Biochemist: The target is a metallopeptidase family protein from the Bacteroidota/Chlorobiota group, possibly a single domain, and the binder is a nanobody.

Target: MAQQRGHIELTRDAFEEIAQDAYDALPDDFHDTIDNVYIVVEDYPSEETQKKMRVSREGLLGLYEGVPLTQRGTWYGSTPVLPDRITLYQKNIEAVCRDEDELELRIMEVLFHELGHYFGMDEKQVRAAMKKFM

Starting nanobody: QVQLVESGGGLVQAGGSLRLSCAASGFTLSTYDSYWYRQAPGKEREWVAAIYVIGDLTRYADSVKGRFTISRDNAKNTVYLQMNSLKPEDTAVYYCNVIGTSPGGVYVSYWGQGTQVTVSA

A model of the two together, with the target as the first chain:
Amino acid sequence: MAQQRGHIELTRDAFEEIAQDAYDALPDDFHDTIDNVYIVVEDYPSEETQKKMRVSREGLLGLYEGVPLTQRGTWYGSTPVLPDRITLYQKNIEAVCRDEDELELRIMEVLFHELGHYFGMDEKQVRAAMKKFM
Amino acid sequence: QVQLVESGGGLVQAGGSLRLSCAASGFTLSTYDSYWYRQAPGKEREWVAAIYVIGDLTRYADSVKGRFTISRDNAKNTVYLQMNSLKPEDTAVYYCNVIGTSPGGVYVSYWGQGTQVTVSA
Repeated sequence: MAQQRGHIELTRDAFEEIAQDAYDALPDDFHDTIDNVYIVVEDYPSEETQKKMRVSREGLLGLYEGVPLTQRGTWYGSTPVLPDRITLYQKNIEAVCRDEDELELRIMEVLFHELGHYFGMDEKQVRAAMKKFM
Repeated sequence: QVQLVESGGGLVQAGGSLRLSCAASGFTLSTYDSYWYRQAPGKEREWVAAIYVIGDLTRYADSVKGRFTISRDNAKNTVYLQMNSLKPEDTAVYYCNVIGTSPGGVYVSYWGQGTQVTVSA
């Protein structure tokens, strides 16, 4: 497709496939550790999230939350504290990407940032890790 | 309060030049990737130019390459778009967008409100 388009728009399934590719492309160190983190995709942050994080609907690309496991409406009777959750906001990420290559890279950046919180990294450490990987 | 403010738009004849400014307040722009987008009436918003934190690397849409230059002045906390050899098809509202980590530690995408550029034939 011509590179002069505004931004990419994908189905949820296509977005999730690229998100999986972005996850798989993370450094091995991250893979060894992130088995306890679930990645969820939503179109936009809820109004509650917007208020809590003091962002506009369009302003949030991803969010790390340490919440009890709730696996897409299925509950298996017990992992009450783990895993943490990273939400990707599909429409906001797509709005800043021209094509699938940029989308994959942007998702990797979001995951890097949010995983920093999982590891307890401060913002300097997260940015340094992102710069090293890029 | 975090804010991006575009300025420098206006009416200009074809072949003319304008410089757009995007001034940031409430955060340090030098640690954000910065972008210009534009949207003509009835059309989808399109990307125009980018300047990345890493290496001050710049990228341009083919339709503006060679005519537009994105730059950043960290001392003024401002991103610029120098637009030369303007054409009627450059007529649009131009938006500044930045992506990075907010002062509150959240990964964000901030948008300005836009500035109108009109290029008459």

Where do they meet?

Structural biologist: Numbering each chain sequentially, without an antibody scheme, the nanobody's CDR3 loop pairs backbones with target G59 and L61 and reaches the helix bearing V110 and H113. CDR1 faces the target's charged R106 and E109. All the structures and outcomes here are computed from models of the interface, not measured.

Biochemist: What does V106L/Y107F do?

Structural biologist: Binder V106 rests on target M53 and L60, while Y107 pairs backbones with target L61 and packs against L61, V110 and H113. The mutant is a better predicted binder and becomes the working design. Those contacts persist and F107 adds target E109, though binder I99 leaves target L61. A longer aliphatic chain and a less polar ring may suit this largely hydrophobic surface, but neither earns separate credit.

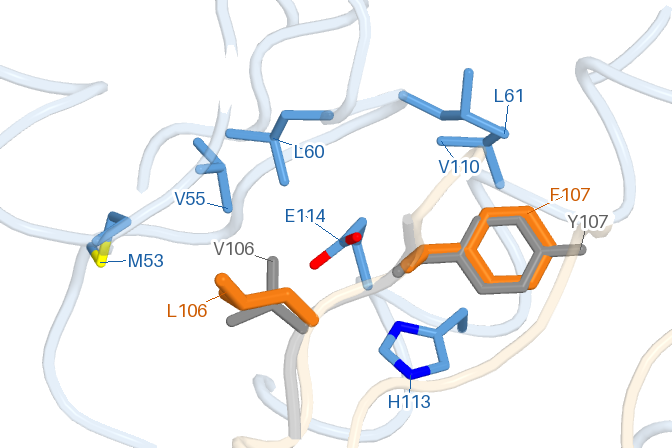
V106L/Y107F near target M53, L60, L61 and H113, with old side chains gray, new ones orange and target residues blue. In every panel, a dashed line is a polar contact in that particular model; the description keeps to bonds found in a majority of the models.

Biochemist: And D33G/R59G/I99E/L106P?

Structural biologist: Binder D33 and R59 sit near like charges, target E109 and R98 respectively. I99 touches target V96, and L106 target M53 and L60. This is a far poorer predicted binder, with no reliable placement. Charge at a hydrophobic contact and proline beside the paired backbone could outweigh any relief from repulsion.

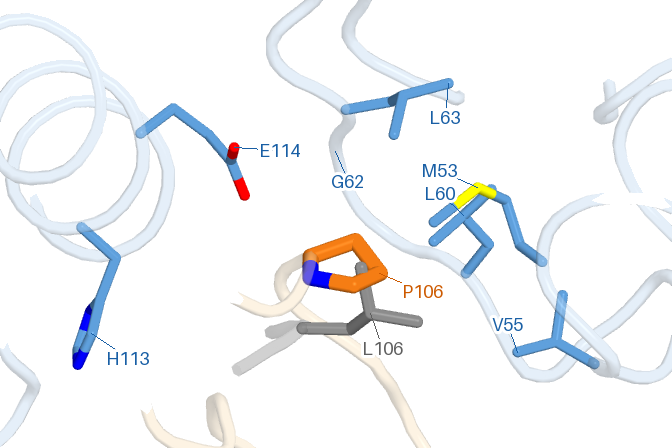
L106P beside target M53 and L60.

Biochemist: What about S109A alone?

Structural biologist: Binder S109 pairs backbones with target G59 and leans on target L61. Alanine makes a poorer predicted binder. Both contacts survive, but binder L106 slips off target L60, so the hydroxyl may help position the loop.

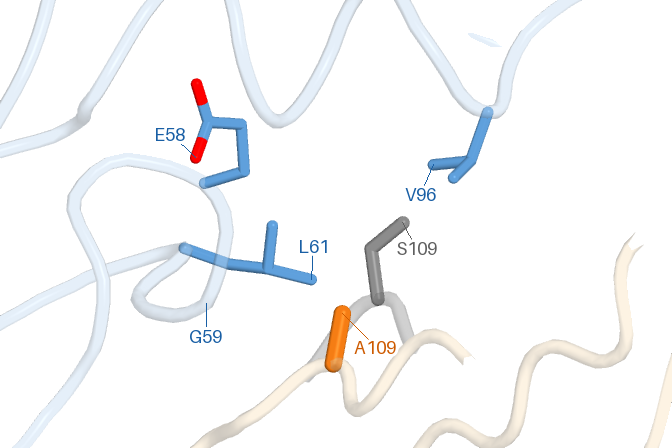
S109A beside target E58, G59 and L61.

Biochemist: How does L106S fare?

Structural biologist: The leucine covers target M53 and L60, and replacing it gives a poorer predicted binder. Serine only grazes them, although binder I99 regains target L61. A small polar side chain probably leaves too much of this greasy patch exposed.

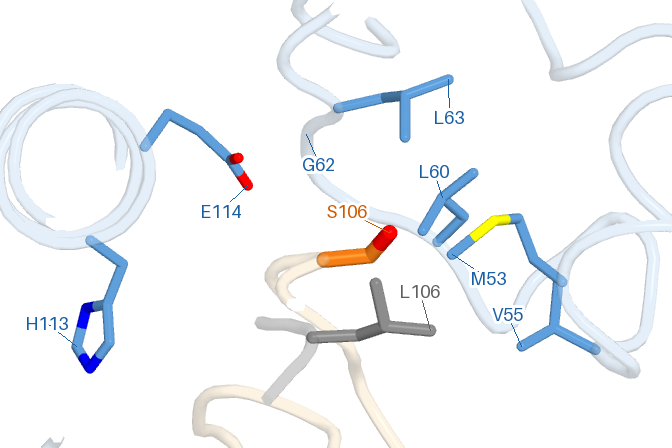
L106S near target M53, V55 and L60.

Biochemist: Over in CDR1, what comes of Y35M?

Structural biologist: Binder Y35 hydrogen-bonds to target R106. With methionine it is a better predicted binder, so the substitution is kept. M35 hardly reaches that arginine, which now forms a salt bridge with binder D33. Removing the ring plausibly frees the arginine to meet a charged partner.

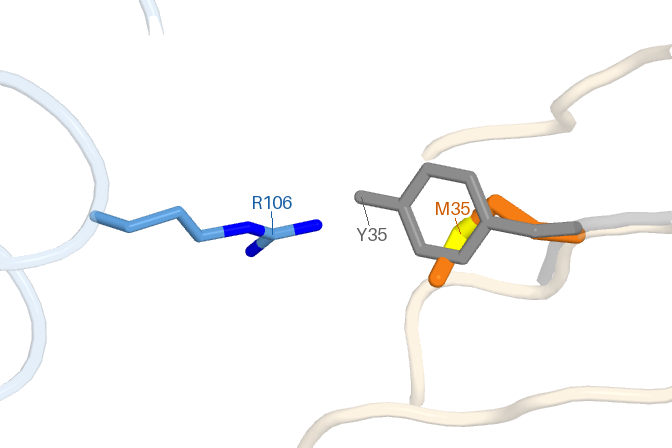
Y35M beside target R106.

Biochemist: What happens with F107L/S109G?

Structural biologist: Both binder residues pair with the target's backbone, and the ring lies against target L61, E109, V110 and H113. The result is a much poorer predicted binder whose position is uncertain. Losing ring surface while adding glycine's flexibility may loosen CDR3.

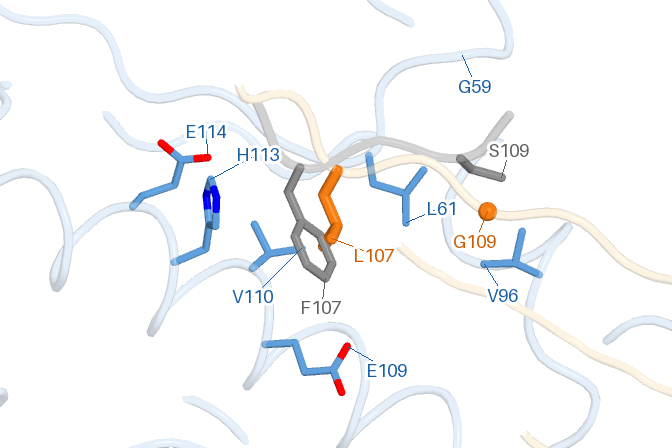
F107L/S109G near target G59, L61, V110 and H113.

Biochemist: And D33Y/V53I?

Structural biologist: Binder D33 holds the salt bridge to target R106, while V53 has no consistent contact. This mutant is a far poorer predicted binder and cannot be placed with confidence. Losing the charge pair is the likely cause, though the substitutions aren't separated.

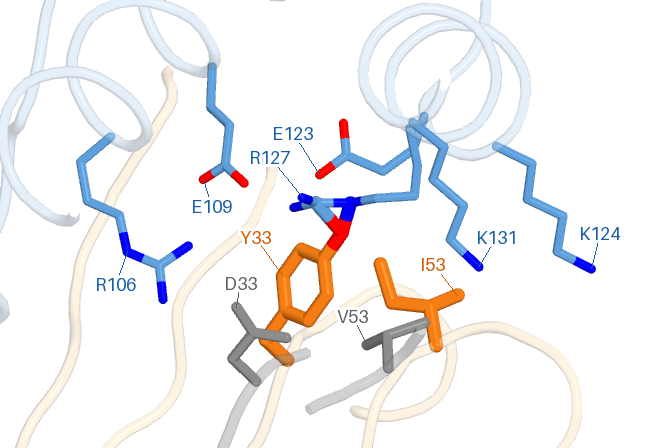
D33Y/V53I near target R106, E109 and R127.

Biochemist: How about Y52P/I54F/T101R/S109T?

Structural biologist: Binder Y52 brushes target E102 and R106, I54 touches target K131, T101 hydrogen-bonds to target H113 and E123, and S109 lies along target G59 and L61. Together the substitutions give a far poorer predicted binder. New contacts do appear, including F54 against target R127 and salt bridges from binder R101, D33 and D56 to target E123, R127 and K131. But R101 loses target H113, and P52 has no steady partner. Proline may distort CDR2, and extra salt bridges need not compensate.

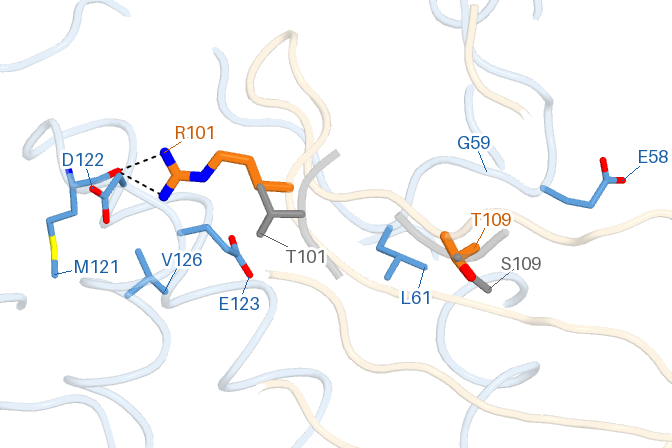
T101R and S109T with target E123, G59 and L61.

Biochemist: What does I54K/D56G/N97I/T101V give?

Structural biologist: Binder I54 and T101 start with those same contacts, D56 has no stable partner, and N97 skims target V96. It is a better predicted binder, and all four substitutions join the working design. K54 hydrogen-bonds to the backbone of target M134, V101 packs against target H113 without threonine's hydrogen bonds, and G56 and I97 add no contacts.

Elsewhere, binder M35 settles on target V96, Y37 hydrogen-bonds to target A95's backbone and Y52 to target E102, while S109 leaves target L61. The gain may come from this broader reseating, which I can't assign to one substitution.

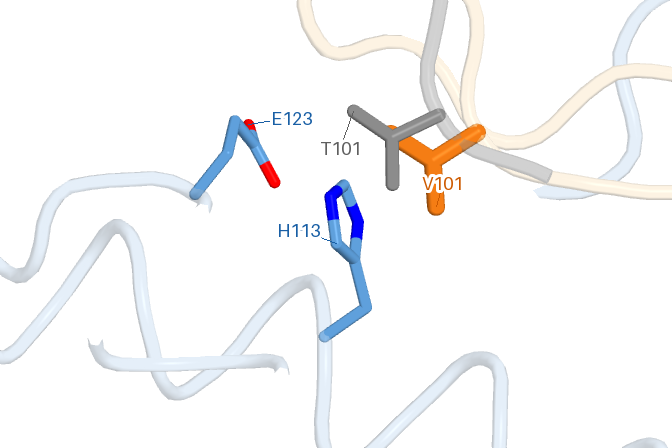
T101V beside target H113 and E123.

Biochemist: From there, what about Y52F/I99Y?

Structural biologist: Binder Y52 has that bond to target E102, and I99 nestles against target V96 and R106. The pair makes a much poorer predicted binder, lacking a dependable pose. Phenylalanine cannot supply the hydrogen bond, and tyrosine may crowd the isoleucine's space.

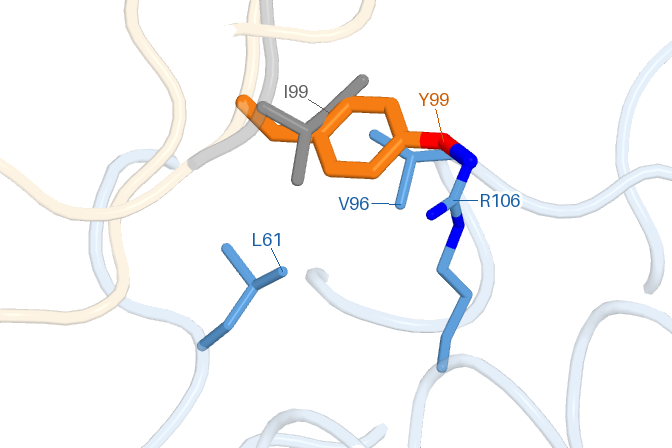
I99Y among target L61, V96 and R106.

Biochemist: And T31L/S109W?

Structural biologist: Binder T31 has no lasting contact, whereas S109 now hydrogen-bonds to the backbones of target E58 and G59. This is a far poorer predicted binder, and its placement is unresolved. Tryptophan is probably too bulky beside that target loop, though T31L could contribute.

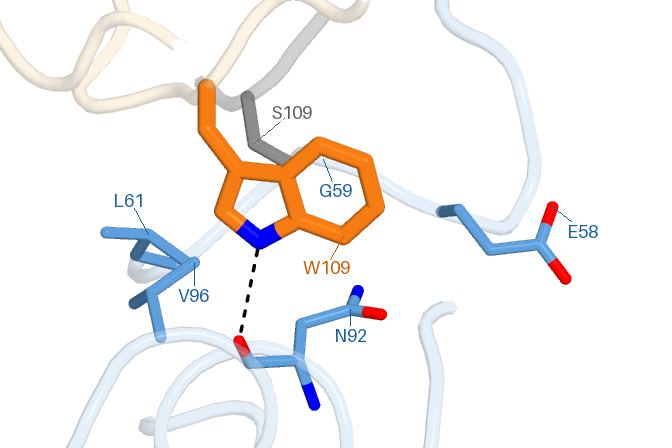
S109W near target E58, G59 and L61.

Biochemist: What does D33P do by itself?

Structural biologist: The aspartate pairs with target R106, despite target E109 nearby. Proline yields a far poorer predicted binder with no convincing pose. It removes the charge and constrains the backbone, and either could be responsible.

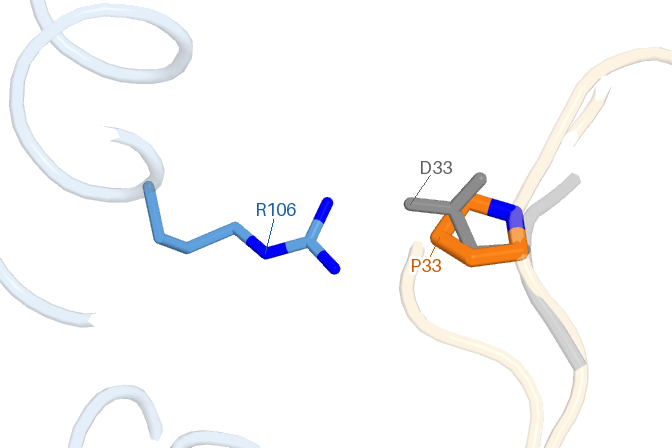
D33P laid onto the earlier design's pose, beside target R106.

Biochemist: And F107I?

Structural biologist: The ring spans target L61, E109, V110 and H113. With isoleucine, the nanobody is a much poorer predicted binder. Backbone pairing survives, target G62 is touched and binder E44 gains a salt bridge to target R5, but packing on target E109 and H113 goes. A branched chain seems a poor stand-in for a flat ring.

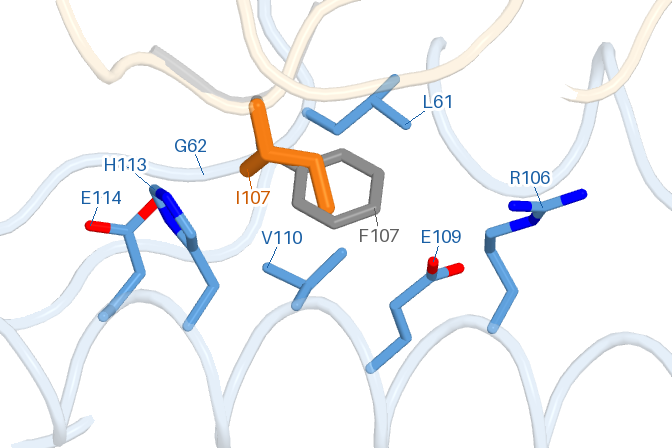
F107I among target L61, G62, V110 and H113.

Biochemist: How does L106G/S109P turn out?

Structural biologist: Binder L106 covers target M53 and L60, and S109 bonds to target E58 and G59. The mutant is a far poorer predicted binder, without a trustworthy arrangement. Glycine has no side chain to pack, and proline lacks both hydroxyl and backbone NH, so two anchors may fail together.

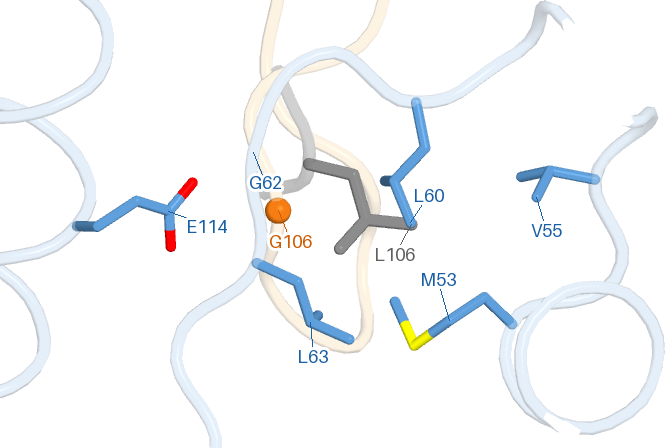
L106G near target M53 and L60.

Biochemist: What about S109D?

Structural biologist: The serine bonds to backbone at target E58 and G59. Aspartate makes a far poorer predicted binder, with no clear docking position. Its carboxylate cannot donate a hydrogen bond as the hydroxyl can, and target E58 may repel it.

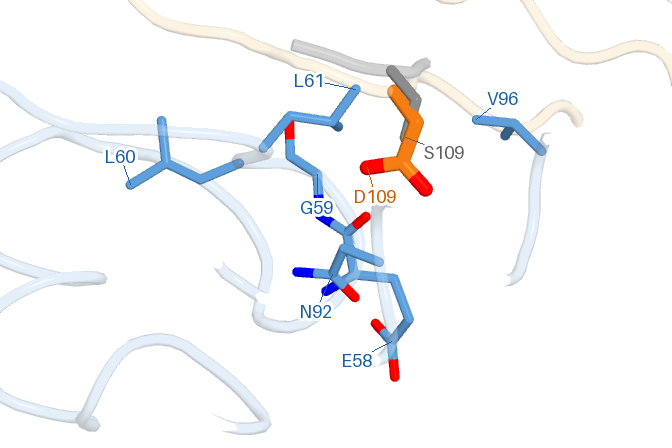
S109D laid onto the earlier design's pose, near target E58 and G59.

Biochemist: And G100A/F107I?

Structural biologist: Binder G100 has no regular partner, and F107 lies between target L61 and the helix bearing H113. This too is a much poorer predicted binder. Yet I107 keeps all the ring's partners, binder Y52 packs against target E102, and V108 meets target G59 and L60. The contacts don't explain the drop, though it matches F107I alone.

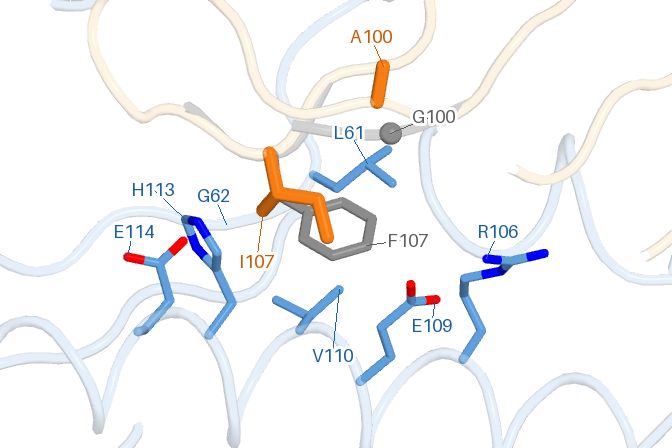
G100A/F107I near target L61, E109, V110 and H113.

Biochemist: What comes of Y52K/I99K?

Structural biologist: Binder Y52 bonds to target E102, and I99 touches target V96 and R106. The lysines produce a far poorer predicted binder that can't be placed reliably. K52 might suit the glutamate, but K99 would put positive charge beside a valine and an arginine, probably an unfavorable setting.

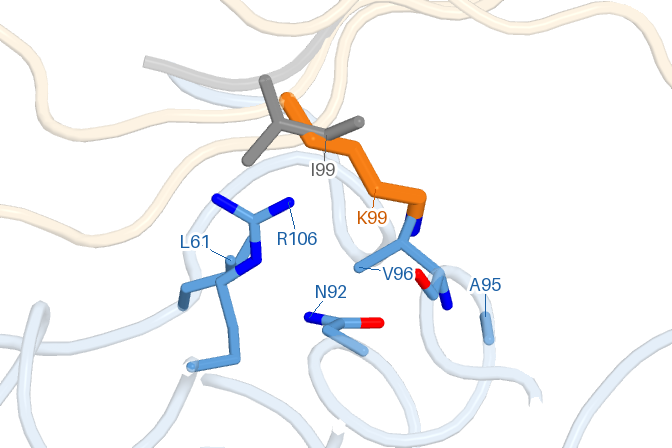
I99K laid onto the earlier design's pose, near target V96 and R106.

Biochemist: And K54R/G105E/F107L/V108I?

Structural biologist: Binder K54 bonds to target M134, and G105's backbone to target H113 and H117. F107 occupies its usual patch, and V108 skims target G59 through L61. The combination is a poorer predicted binder. R54 adds packing on target M134, and I108 on target V55 and G59. However, L107 loses target E109, while E105 loses the bond to target H113 and approaches target E123. Repulsion and the missing ring may outweigh the added packing.

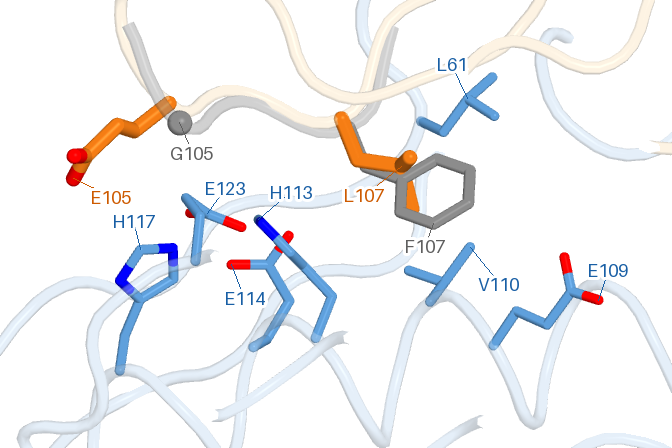
G105E and F107L near target L61, H113, H117 and E123.

Biochemist: Which design comes out best overall?

Structural biologist: The one carrying Y35M/I54K/D56G/N97I/T101V/V106L/Y107F. It is a far better predicted binder than the start, with a confidently modelled interface.

Final nanobody: QVQLVESGGGLVQAGGSLRLSCAASGFTLSTYDSMWYRQAPGKEREWVAAIYVKGGLTRYADSVKGRFTISRDNAKNTVYLQMNSLKPEDTAVYYCIVIGVSPGGLFVSYWGQGTQVTVSA

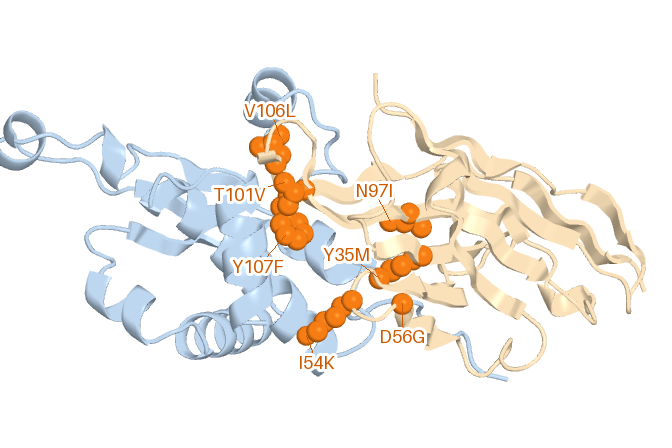
The final complex, with the target pale blue, the binder pale orange and side chains that differ from the start as orange spheres.

Biochemist: So what does this target want from a binder?

Structural biologist: The predictions favor a CDR3 paired with the backbone of target G59 and L61. On the binder, that goes with leucine at 106 over target M53 and L60, phenylalanine at 107 against target V110 and H113, and a small hydrogen-bond donor, serine, at 109. They also favor aspartate at 33 for target R106, with methionine at 35 apparently leaving it room.

From combined substitutions only, they lean toward aliphatic binder residues at 99 and 101, tyrosine at 52 for target E102, lysine at 54 for target M134, and glycine at 105. They argue against removing the ring at 107, shrinking 106, replacing S109 or D33 and, less certainly, putting charge or bulk at 99 or proline in the contacting loops. Extra contacts elsewhere do not make up for those changes in these models.